Researcher: Start with the surface. What does the binder have to cover?

Modeller: A mostly helical patch, with greasy leucine and phenylalanine side chains at its centre, acidic groups along one side, and a few loop residues at the rim. It belongs to a large polyvalent protein-associated domain-containing protein from Oceanospirillales. No laboratory binding data stand behind anything said here; structures and outcomes alike are computed.

Researcher: These are the two chains, each numbered from its first residue.
Target: MGEKMFQYASSSQFASERWLNNSPIKLSHNKIPHPLSLLLAECFKTIMLNEQGDEPSDLFKASRTADQKLKILYYAKPEEMSARAFEAFVEDTKPTSTFLVKGSRYSEEAKMGLYPQGEQRHRVNKAFHNYFSLLGHALK
Starting binder: SLVERLRELVRDPDSTFEEQLEVIGEIAASDPGKRRKVARFFERLAEPYERNPDDPEIREAVREALELLVEELEELEAQ

Folding the sequences together gives this model.
Amino acid sequence: MGEKMFQYASSSQFASERWLNNSPIKLSHNKIPHPLSLLLAECFKTIMLNEQGDEPSDLFKASRTADQKLKILYYAKPEEMSARAFEAFVEDTKPTSTFLVKGSRYSEEAKMGLYPQGEQRHRVNKAFHNYFSLLGHALK
Amino acid sequence: SLVERLRELVRDPDSTFEEQLEVIGEIAASDPGKRRKVARFFERLAEPYERNPDDPEIREAVREALELLVEELEELEAQ
């Protein structure tokens, strides 16, 4: 029952979509947001916006271009960009012996710019590291 | 399989969240359908902060999100 409700709401209720739409729910009334919420918002910012926060990121622009070429709506969905960014982050934390299977750097999707690259990739990886480090600490 | 490995880690009280995240990332890299389930897991982690920003039950929320992720992945493999 809860799973059915969750499925019907999930496409319009993703935190990444709410963050991108600048929903009032993101803003705490007269209170400082929880530190983990702030770190998660930084992850979404590095994924979807440029460093200044006033234009789409390179990942977002490439994702829209791919969707336009394929006449679909898939790569530019915030949750899909977030998943690809997370994939790249995990790849970058692995030992060098796993470099031969580096889809986020050497795949056709990577060549199309569908994974974070360059300075954006560094900012994304730092944001994920900060978020998951604090989360992991809170779970001990 | 990777999904079986994740199930084992989630059930193991001695496993770390970092170990679980590593396997989740490998799962996301292996299959687009599974990657979408991983995206939903990541998104679910935000809900306790939005629902209860002053006192989120983070440990319980992560445990529930991990169990749901594993169930969804197991369902996909059973198809």
């Amino acid at each position: 029952m809860g799973e059915k409700m969750f499925q019907y709401a999930s496409s319009s209720q993703f935190a990444s979509e709410r963050w991108l739409n600048n929903s009032p729910i993101k803003l705490s009334h007269n209170k400082i947001p929880h530190p983990l919420s702030l770190l998660l918002a930084e992850c979404f910012k590095t994924i979807m916006l440029n460093e200044q926060g006033d234009e789409p990121s390179d990942l977002f622009k490439a994702s829209r271009t791919a969707d336009q070429k394929l006449k679909i709506l898939y790569y530019a969905k915030p949750e899909e960009m977030s998943a690809r960014a997370f994939e790249a982050f995990v790849e970058d934390t692995k030992p060098t012996s796993t470099f031969l299977v580096k889809g986020s750097r050497y795949s056709e999707e990577a060549k199309m710019g569908l994974y974070p690259q360059g300075e954006q990739r560094h900012r994304v990886n730092k944001a994920f590291h900060n978020y998951f480090s604090l989360l992991g600490h809170a779970l001990k | 399989s990777l999904v079986e490995r994740l199930r084992e880690l989630v059930r193991d009280p001695d496993s770390t969240f970092e170990e679980q995240l590593e396997v989740i990332g490998e799962i996301a890299a292996s299959d687009p359908g599974k990657r979408r389930k991983v995206a939903r897991f990541f998104e679910r982690l935000a809900e306790p902060y939005e629902r209860n920003p002053d006192d989120p039950e983070i440990r319980e929320a992560v445990r529930e999100a991990l169990e749901l992720l594993v169930e969804e992945l197991e369902e996909l493999e059973a198809q």
Where does the binder touch?

Modeller: Mainly through its helices 2 and 3. Binder Leu21, Ile24, Val38 and Phe42 meet the target's Phe86 or Phe132, Arg35 pairs with the target's Glu87 and Glu109, and Tyr49 covers Leu36 and Ser37. Helix 4 and the loop before it reach the edge. This is the first reference.

Researcher: The first design makes two edits on helix 3, Arg36 to Gln and Glu43 to Met. Does the pair sacrifice binding strength?

Modeller: No, predicted strength improves. Arg36 pairs with the target's Glu80 but sits near Lys77, a like charge; Gln36 rests on Tyr74 instead, and binder Arg35 picks up Glu80. Glu43 gives up hydrogen bonds around Ser16, while Met43 keeps its contact with Glu79. One plausible reason is that Met removes a negative charge from beside that acid, but the two edits can't be separated. Both carry forward.

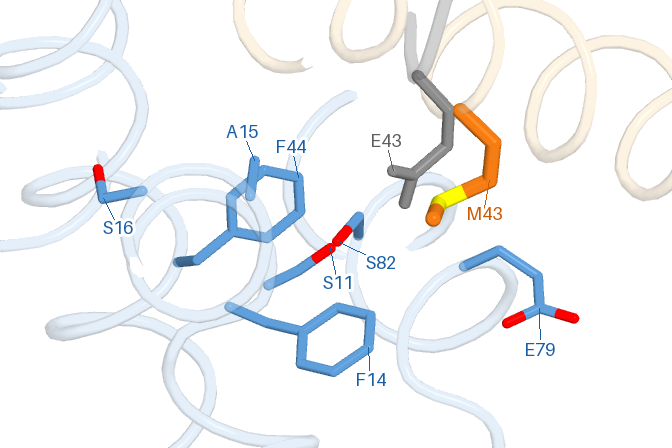
Glu43 to Met in close-up, old side chain gray and new one orange, with target residues including Phe14, Ser16 and Glu79 in blue. Dashes in these pictures mark polar contacts in a single prediction; the discussion ignores those that don't recur across predictions.

Researcher: Next, Phe42 to Tyr on helix 3 with Pro53 to Trp in the loop. What outcome for binding would you anticipate?

Modeller: A large decline, by prediction. Phe42 touches the target's Ala83, Phe86 and Phe132; Tyr42 keeps only Phe132. Trp53 loses a backbone-to-backbone hydrogen bond with His34. Tyr's added polar group may suit this greasy pocket poorly, though the loop edit could share the blame. The reference stays.

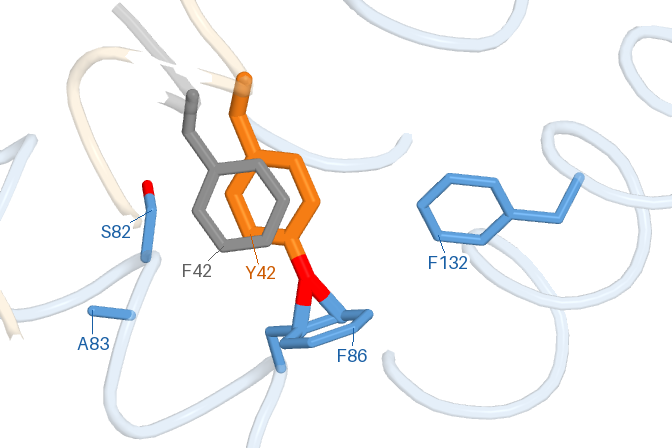
Phe42 to Tyr in close-up, with the target's Ser82, Ala83, Phe86 and Phe132.

Researcher: And Glu18 to Ala on helix 2 with Pro53 to Thr in the loop: what is the expected affinity change?

Modeller: A decrease. Glu18 only grazes the target's Phe132 and Gly136, and Ala18 reaches nothing steadily. Thr53 loses the backbone hydrogen bond to His34, and its neighbours Asp54 and Pro56 let go of Lys31 and His34. The looser loop is a likely reason, but the edits came together. Neither is kept.

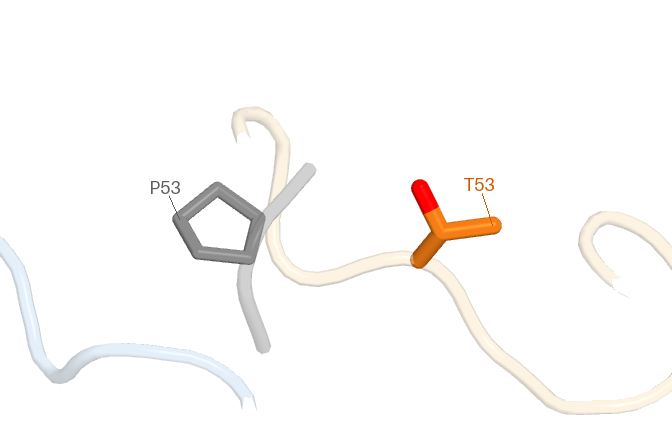
Pro53 to Thr in close-up, the old binder laid onto the new pose, with no target residue near enough to draw.

Researcher: Now two on helix 3, Arg35 to Ser and Phe42 to Ile. Tell me whether they affect how the binder binds the target.

Modeller: They seem to: predicted binding weakens greatly. Arg35 holds salt bridges to the target's Glu80, Glu87 and Glu109 and hydrogen bonds to Tyr74 and Tyr115. Ser35 keeps only a slight contact with Ala83. Ile42 still meets Phe86 but loses Ala83 and Phe132. Removing a positive charge from among three acids probably costs a lot, though Ile42 may add to the damage. The reference is unchanged.

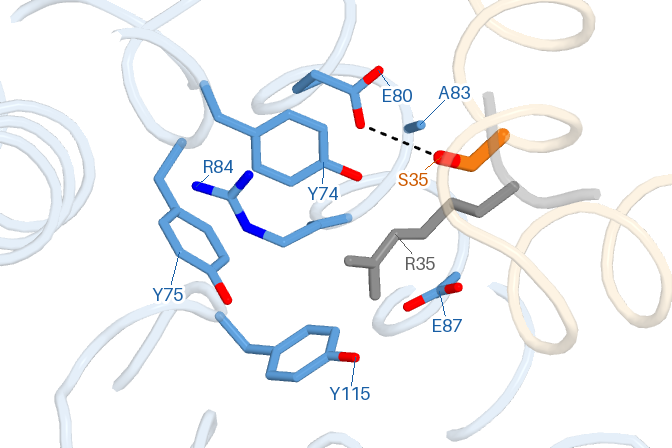
Arg35 to Ser in close-up, with the target's Tyr74, Glu80, Glu87 and Tyr115 among the residues drawn.

Researcher: A single edit, Pro32 to Arg, at the start of helix 3. How do you rate it as a modification to the binder's binding?

Modeller: Harmful, most likely, and by a wide margin. Yet Arg32 appears to gain: it touches the target's Tyr74, hydrogen-bonds to Tyr75 and pairs with Glu109, where Pro32 has little contact. Arg35 and Phe42 each lose one contact, with Glu80 and Ala83. Those losses look too small to explain the drop. Pro32 stays.

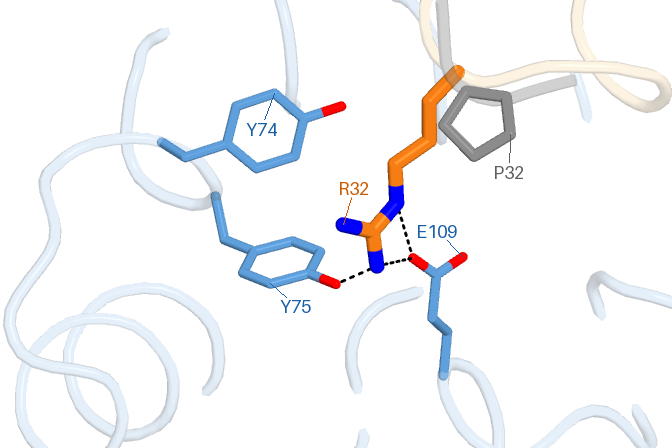
Pro32 to Arg in close-up, with the target's Tyr74, Tyr75 and Glu109.

Researcher: Tyr49 to Val, toward the far end of helix 3. Does it sacrifice binding strength?

Modeller: Yes, much of it is sacrificed in the prediction. Tyr49 covers the target's Leu36, Ser37 and Leu40 and hydrogen-bonds to Tyr131. Val49 keeps Leu36 alone, and binder Phe42 loses Ala83. In this pose the smaller side chain probably leaves too much uncovered. Tyr49 stays.

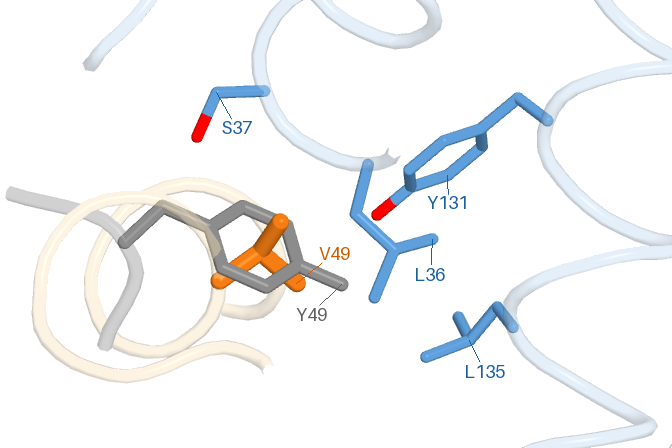
Tyr49 to Val in close-up, the old binder laid onto the new pose, with the target's Leu36, Ser37, Tyr131 and Leu135.

Researcher: If you tried Phe42 to Leu in the binder, what outcome for binding would you anticipate?

Modeller: An improvement, by prediction. Leu42 gives up the target's Phe132 but keeps both Ala83 and Phe86, and binder Val38 gains Phe86. Keeping that pair is what sets Leu apart from Tyr and Ile here, so a compact greasy side chain of this shape may fit best. The reference now carries Leu42 along with Gln36 and Met43.

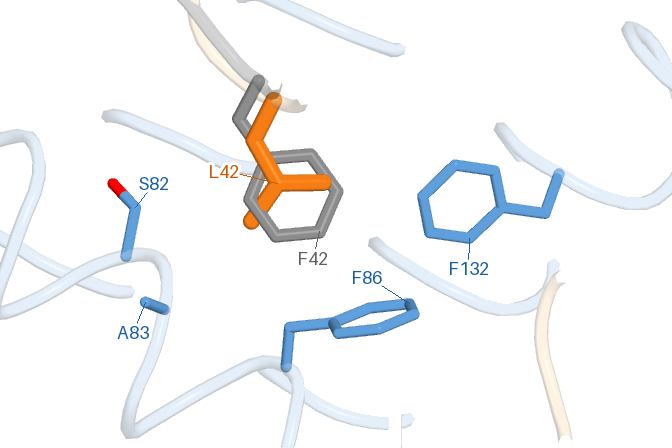
Phe42 to Leu in close-up, with the target's Ser82, Ala83, Phe86 and Phe132.

Researcher: What is the expected affinity change for Val38 to Leu, also on helix 3?

Modeller: A large decrease. Val38 rests against the target's Phe86, while Leu38 finds no steady partner. Both are greasy, so size is the likelier problem: the longer side chain may not fit there. Val38 stays.

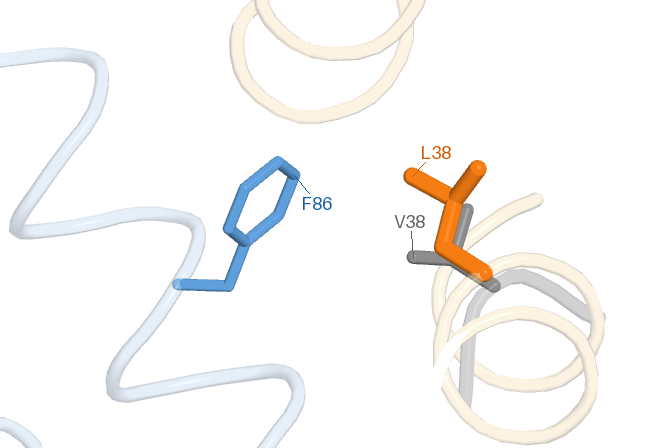
Val38 to Leu in close-up, with the target's Phe86.

Researcher: Tell me whether Leu21 to Lys, on helix 2, affects how the binder binds the target.

Modeller: It seems to: predicted binding weakens greatly. Leu21 sits against the target's Phe86 and Phe132. Lys21 touches both and Phe89 too, but the whole pose shifts. A charged group among aromatic rings is probably poorly placed, however many contacts it makes. Leu21 stays.

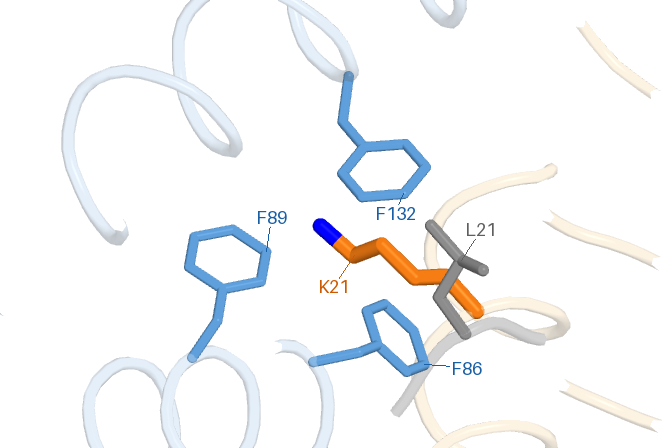
Leu21 to Lys in close-up, with the target's Phe86, Phe89 and Phe132.

Researcher: Tyr49 to Val again, this time with Leu42 in the reference. How do you rate it?

Modeller: Beneficial, most likely. Val49 loses the target's Trp19 and the hydrogen bond to Tyr131, but it keeps Leu36 and Leu40, and its own backbone hydrogen-bonds to Ser37. Binder Ala46 and Glu50 also reach Leu40. A small greasy side chain suits two leucines, provided it can reach both, as it did not before. The two tests differ only in Phe42 versus Leu42, so the effect depends on that neighbour. Val49 joins the reference.

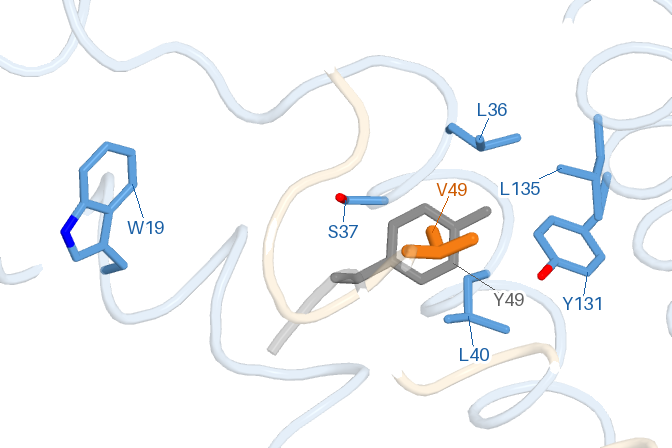
Tyr49 to Val in close-up on the Leu42 reference, with the target's Trp19, Leu36, Ser37, Leu40, Tyr131 and Leu135.

Researcher: Pro32 to Arg also returns, on this newer reference. Does it sacrifice binding strength?

Modeller: No, predicted strength is preserved, roughly. Arg32 again hydrogen-bonds to the target's Tyr75 and pairs with Glu109. Arg35 already pairs with Glu109, so the second positive charge may add little. Pro32 stays.

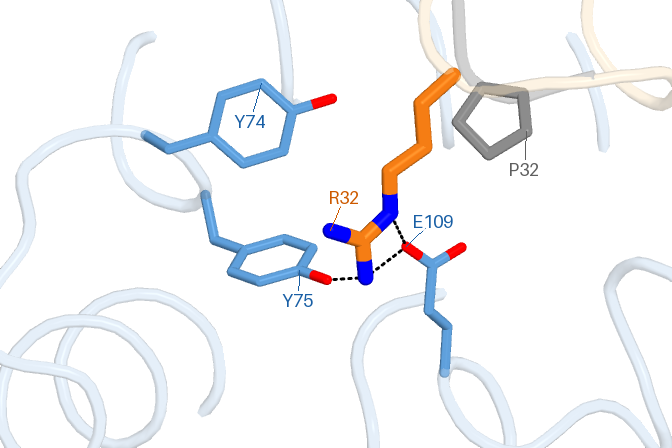
Pro32 to Arg in close-up on the newer reference, with the target's Tyr74, Tyr75 and Glu109.

Researcher: Ala29 to Gly near the end of helix 2, with Asp55 to Arg in the loop. What outcome would you anticipate?

Modeller: Essentially no change, by prediction. Gly29 loses the target's Phe99 and most of its contact with Glu87. Arg55 gains hydrogen bonds to the backbone of His137, Ala138 and Lys140, where Asp55 touches nothing steadily, but binder Arg59 drops its own bond to Ala138's backbone. The gains and losses may offset each other. Neither edit is kept.

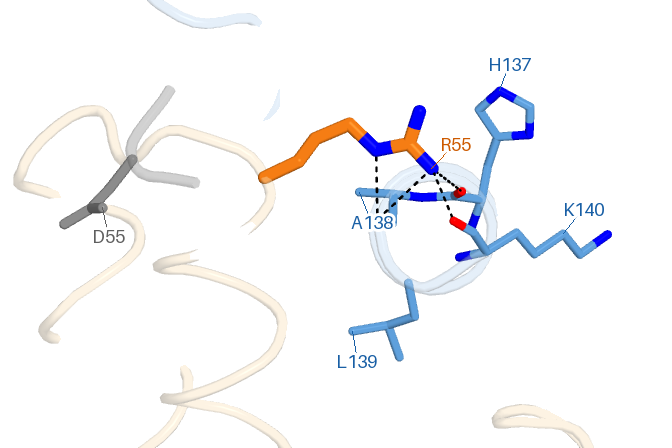
Asp55 to Arg in close-up, the old binder laid onto the new pose, with the target's His137, Ala138, Leu139 and Lys140.

Researcher: Gln36 to Glu and Glu50 to Ala, both on helix 3. What is the expected affinity change?

Modeller: A large decrease. Gln36 rests on the target's Tyr74 and Glu50 on Leu40, but the model of this design is too uncertain for its new contacts to be read. Glu36 would bring negative charge toward an acidic stretch, which may hurt; the share of each edit is unknown. The reference stays.

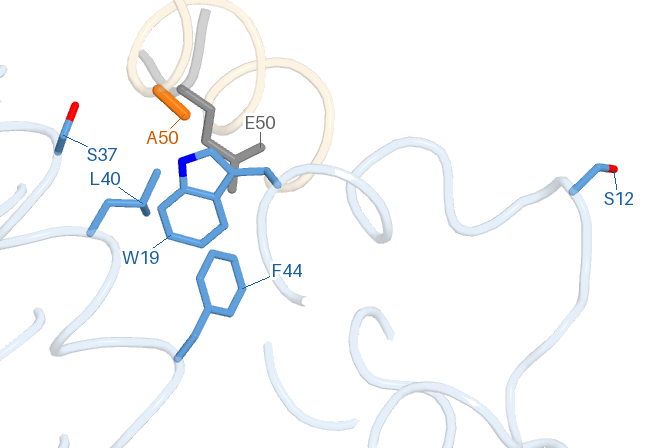
Glu50 to Ala in close-up, with the target's Ser12, Trp19, Ser37, Leu40 and Phe44.

Researcher: Glu26 to Asp on helix 2 and Ala39 to Lys on helix 3. Tell me whether they affect how the binder binds the target.

Modeller: They seem to: predicted binding weakens. Asp26 keeps the salt bridge to the target's Lys94. Lys39 gains one to Glu80, but Arg35 loses its own there, plus a hydrogen bond to Tyr74. Two positive side chains may be competing for one acid, though the edits weren't separated. Both are dropped.

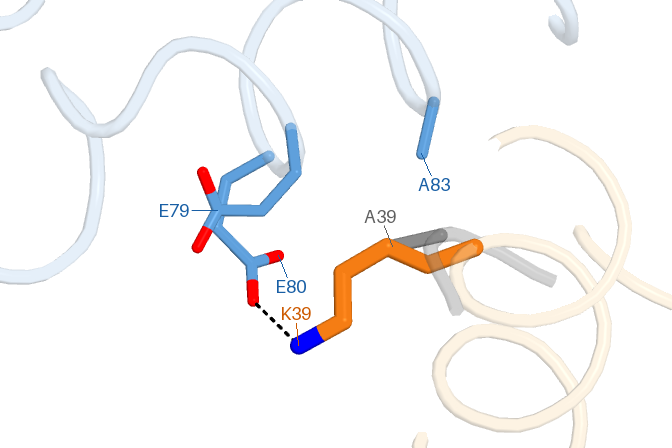
Ala39 to Lys in close-up, with the target's Glu79, Glu80 and Ala83.

Researcher: Asp55 to Arg on its own. How do you rate it?

Modeller: Neutral, most likely. Arg55 makes the same backbone hydrogen bonds to the target's His137, Ala138 and Lys140. They lie at the rim, where exposure to water may limit their worth. Asp55 stays.

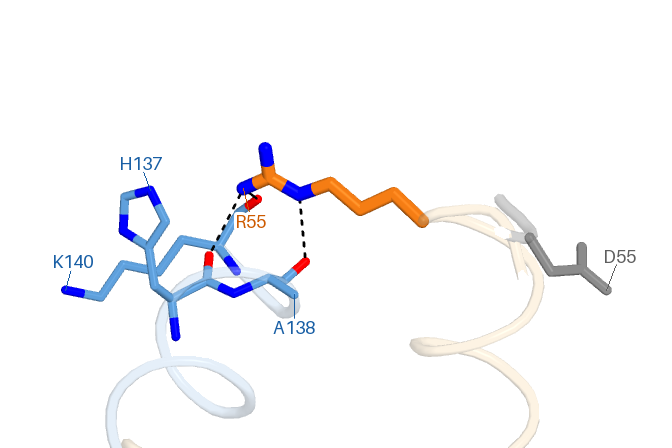
Asp55 to Arg alone in close-up, the old binder laid onto the new pose, with the target's His137, Ala138 and Lys140.

Researcher: And Ala29 to Leu, on helix 2. Does it sacrifice binding strength?

Modeller: No, predicted strength is about the same. Leu29 trades the target's Phe99 for Glu91 and Gly103 and keeps Glu87, while Arg35 loses its hydrogen bond to Tyr74. Greasy surface beside acids probably gains little. Ala29 stays.

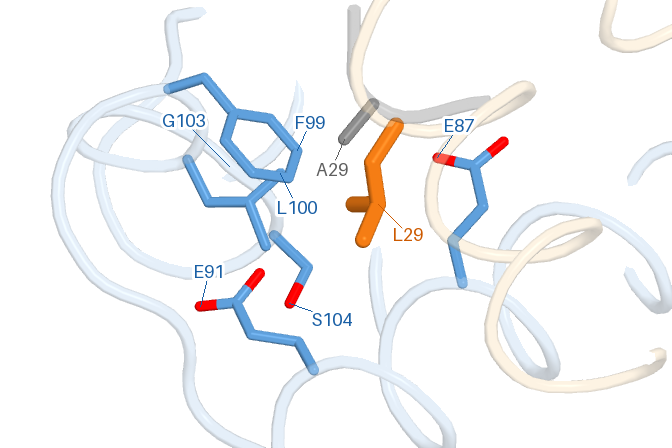
Ala29 to Leu in close-up, with the target's Glu87, Glu91, Phe99 and Gly103 among the residues drawn.

Researcher: Which design is best overall, then?

Modeller: The reference carrying Gln36, Leu42, Met43 and Val49, predicted to bind far better than the start.
Best design: SLVERLRELVRDPDSTFEEQLEVIGEIAASDPGKRQKVARFLMRLAEPVERNPDDPEIREAVREALELLVEELEELEAQ

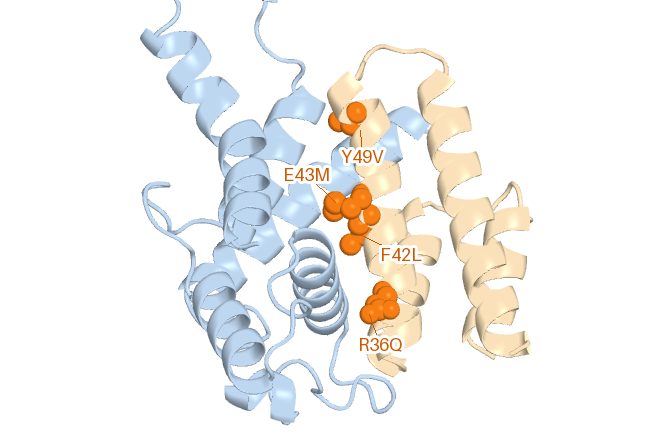
The whole final complex, target pale blue and binder pale orange, with the side chains that differ from the start as orange spheres.

Researcher: What does this target want from a binder?

Modeller: The predictions favor a greasy centre of well-chosen size. Leu21 and Val38 belong against the target's Phe86; a charge at 21 or a longer side chain at 38 is costly. Position 42 favors Leu, which holds both Ala83 and Phe86; Tyr and Ile fared badly, each alongside another edit. Position 49 favors Val over Leu36 and Leu40, but only once Leu42 is in place.

Around that centre, charge should oppose charge. Arg35 faces Glu80, Glu87 and Glu109 and looks worth keeping, though its loss was tested only with Ile42. Gln36 and Met43 helped as a pair, and extra negative charge at 36 is a doubtful choice. Adding Lys39 beside Arg35 also looks unwise, with the same caution about paired edits. Pro53, near His34, is best left alone, since both replacements came in weaker designs.

Positions 29 and 55 tolerate change without reward, and 32 does so only in the later reference. The wider lesson is that new contacts alone don't promise stronger predicted binding, and an edit that fails in one setting can merit another try after its neighbour changes.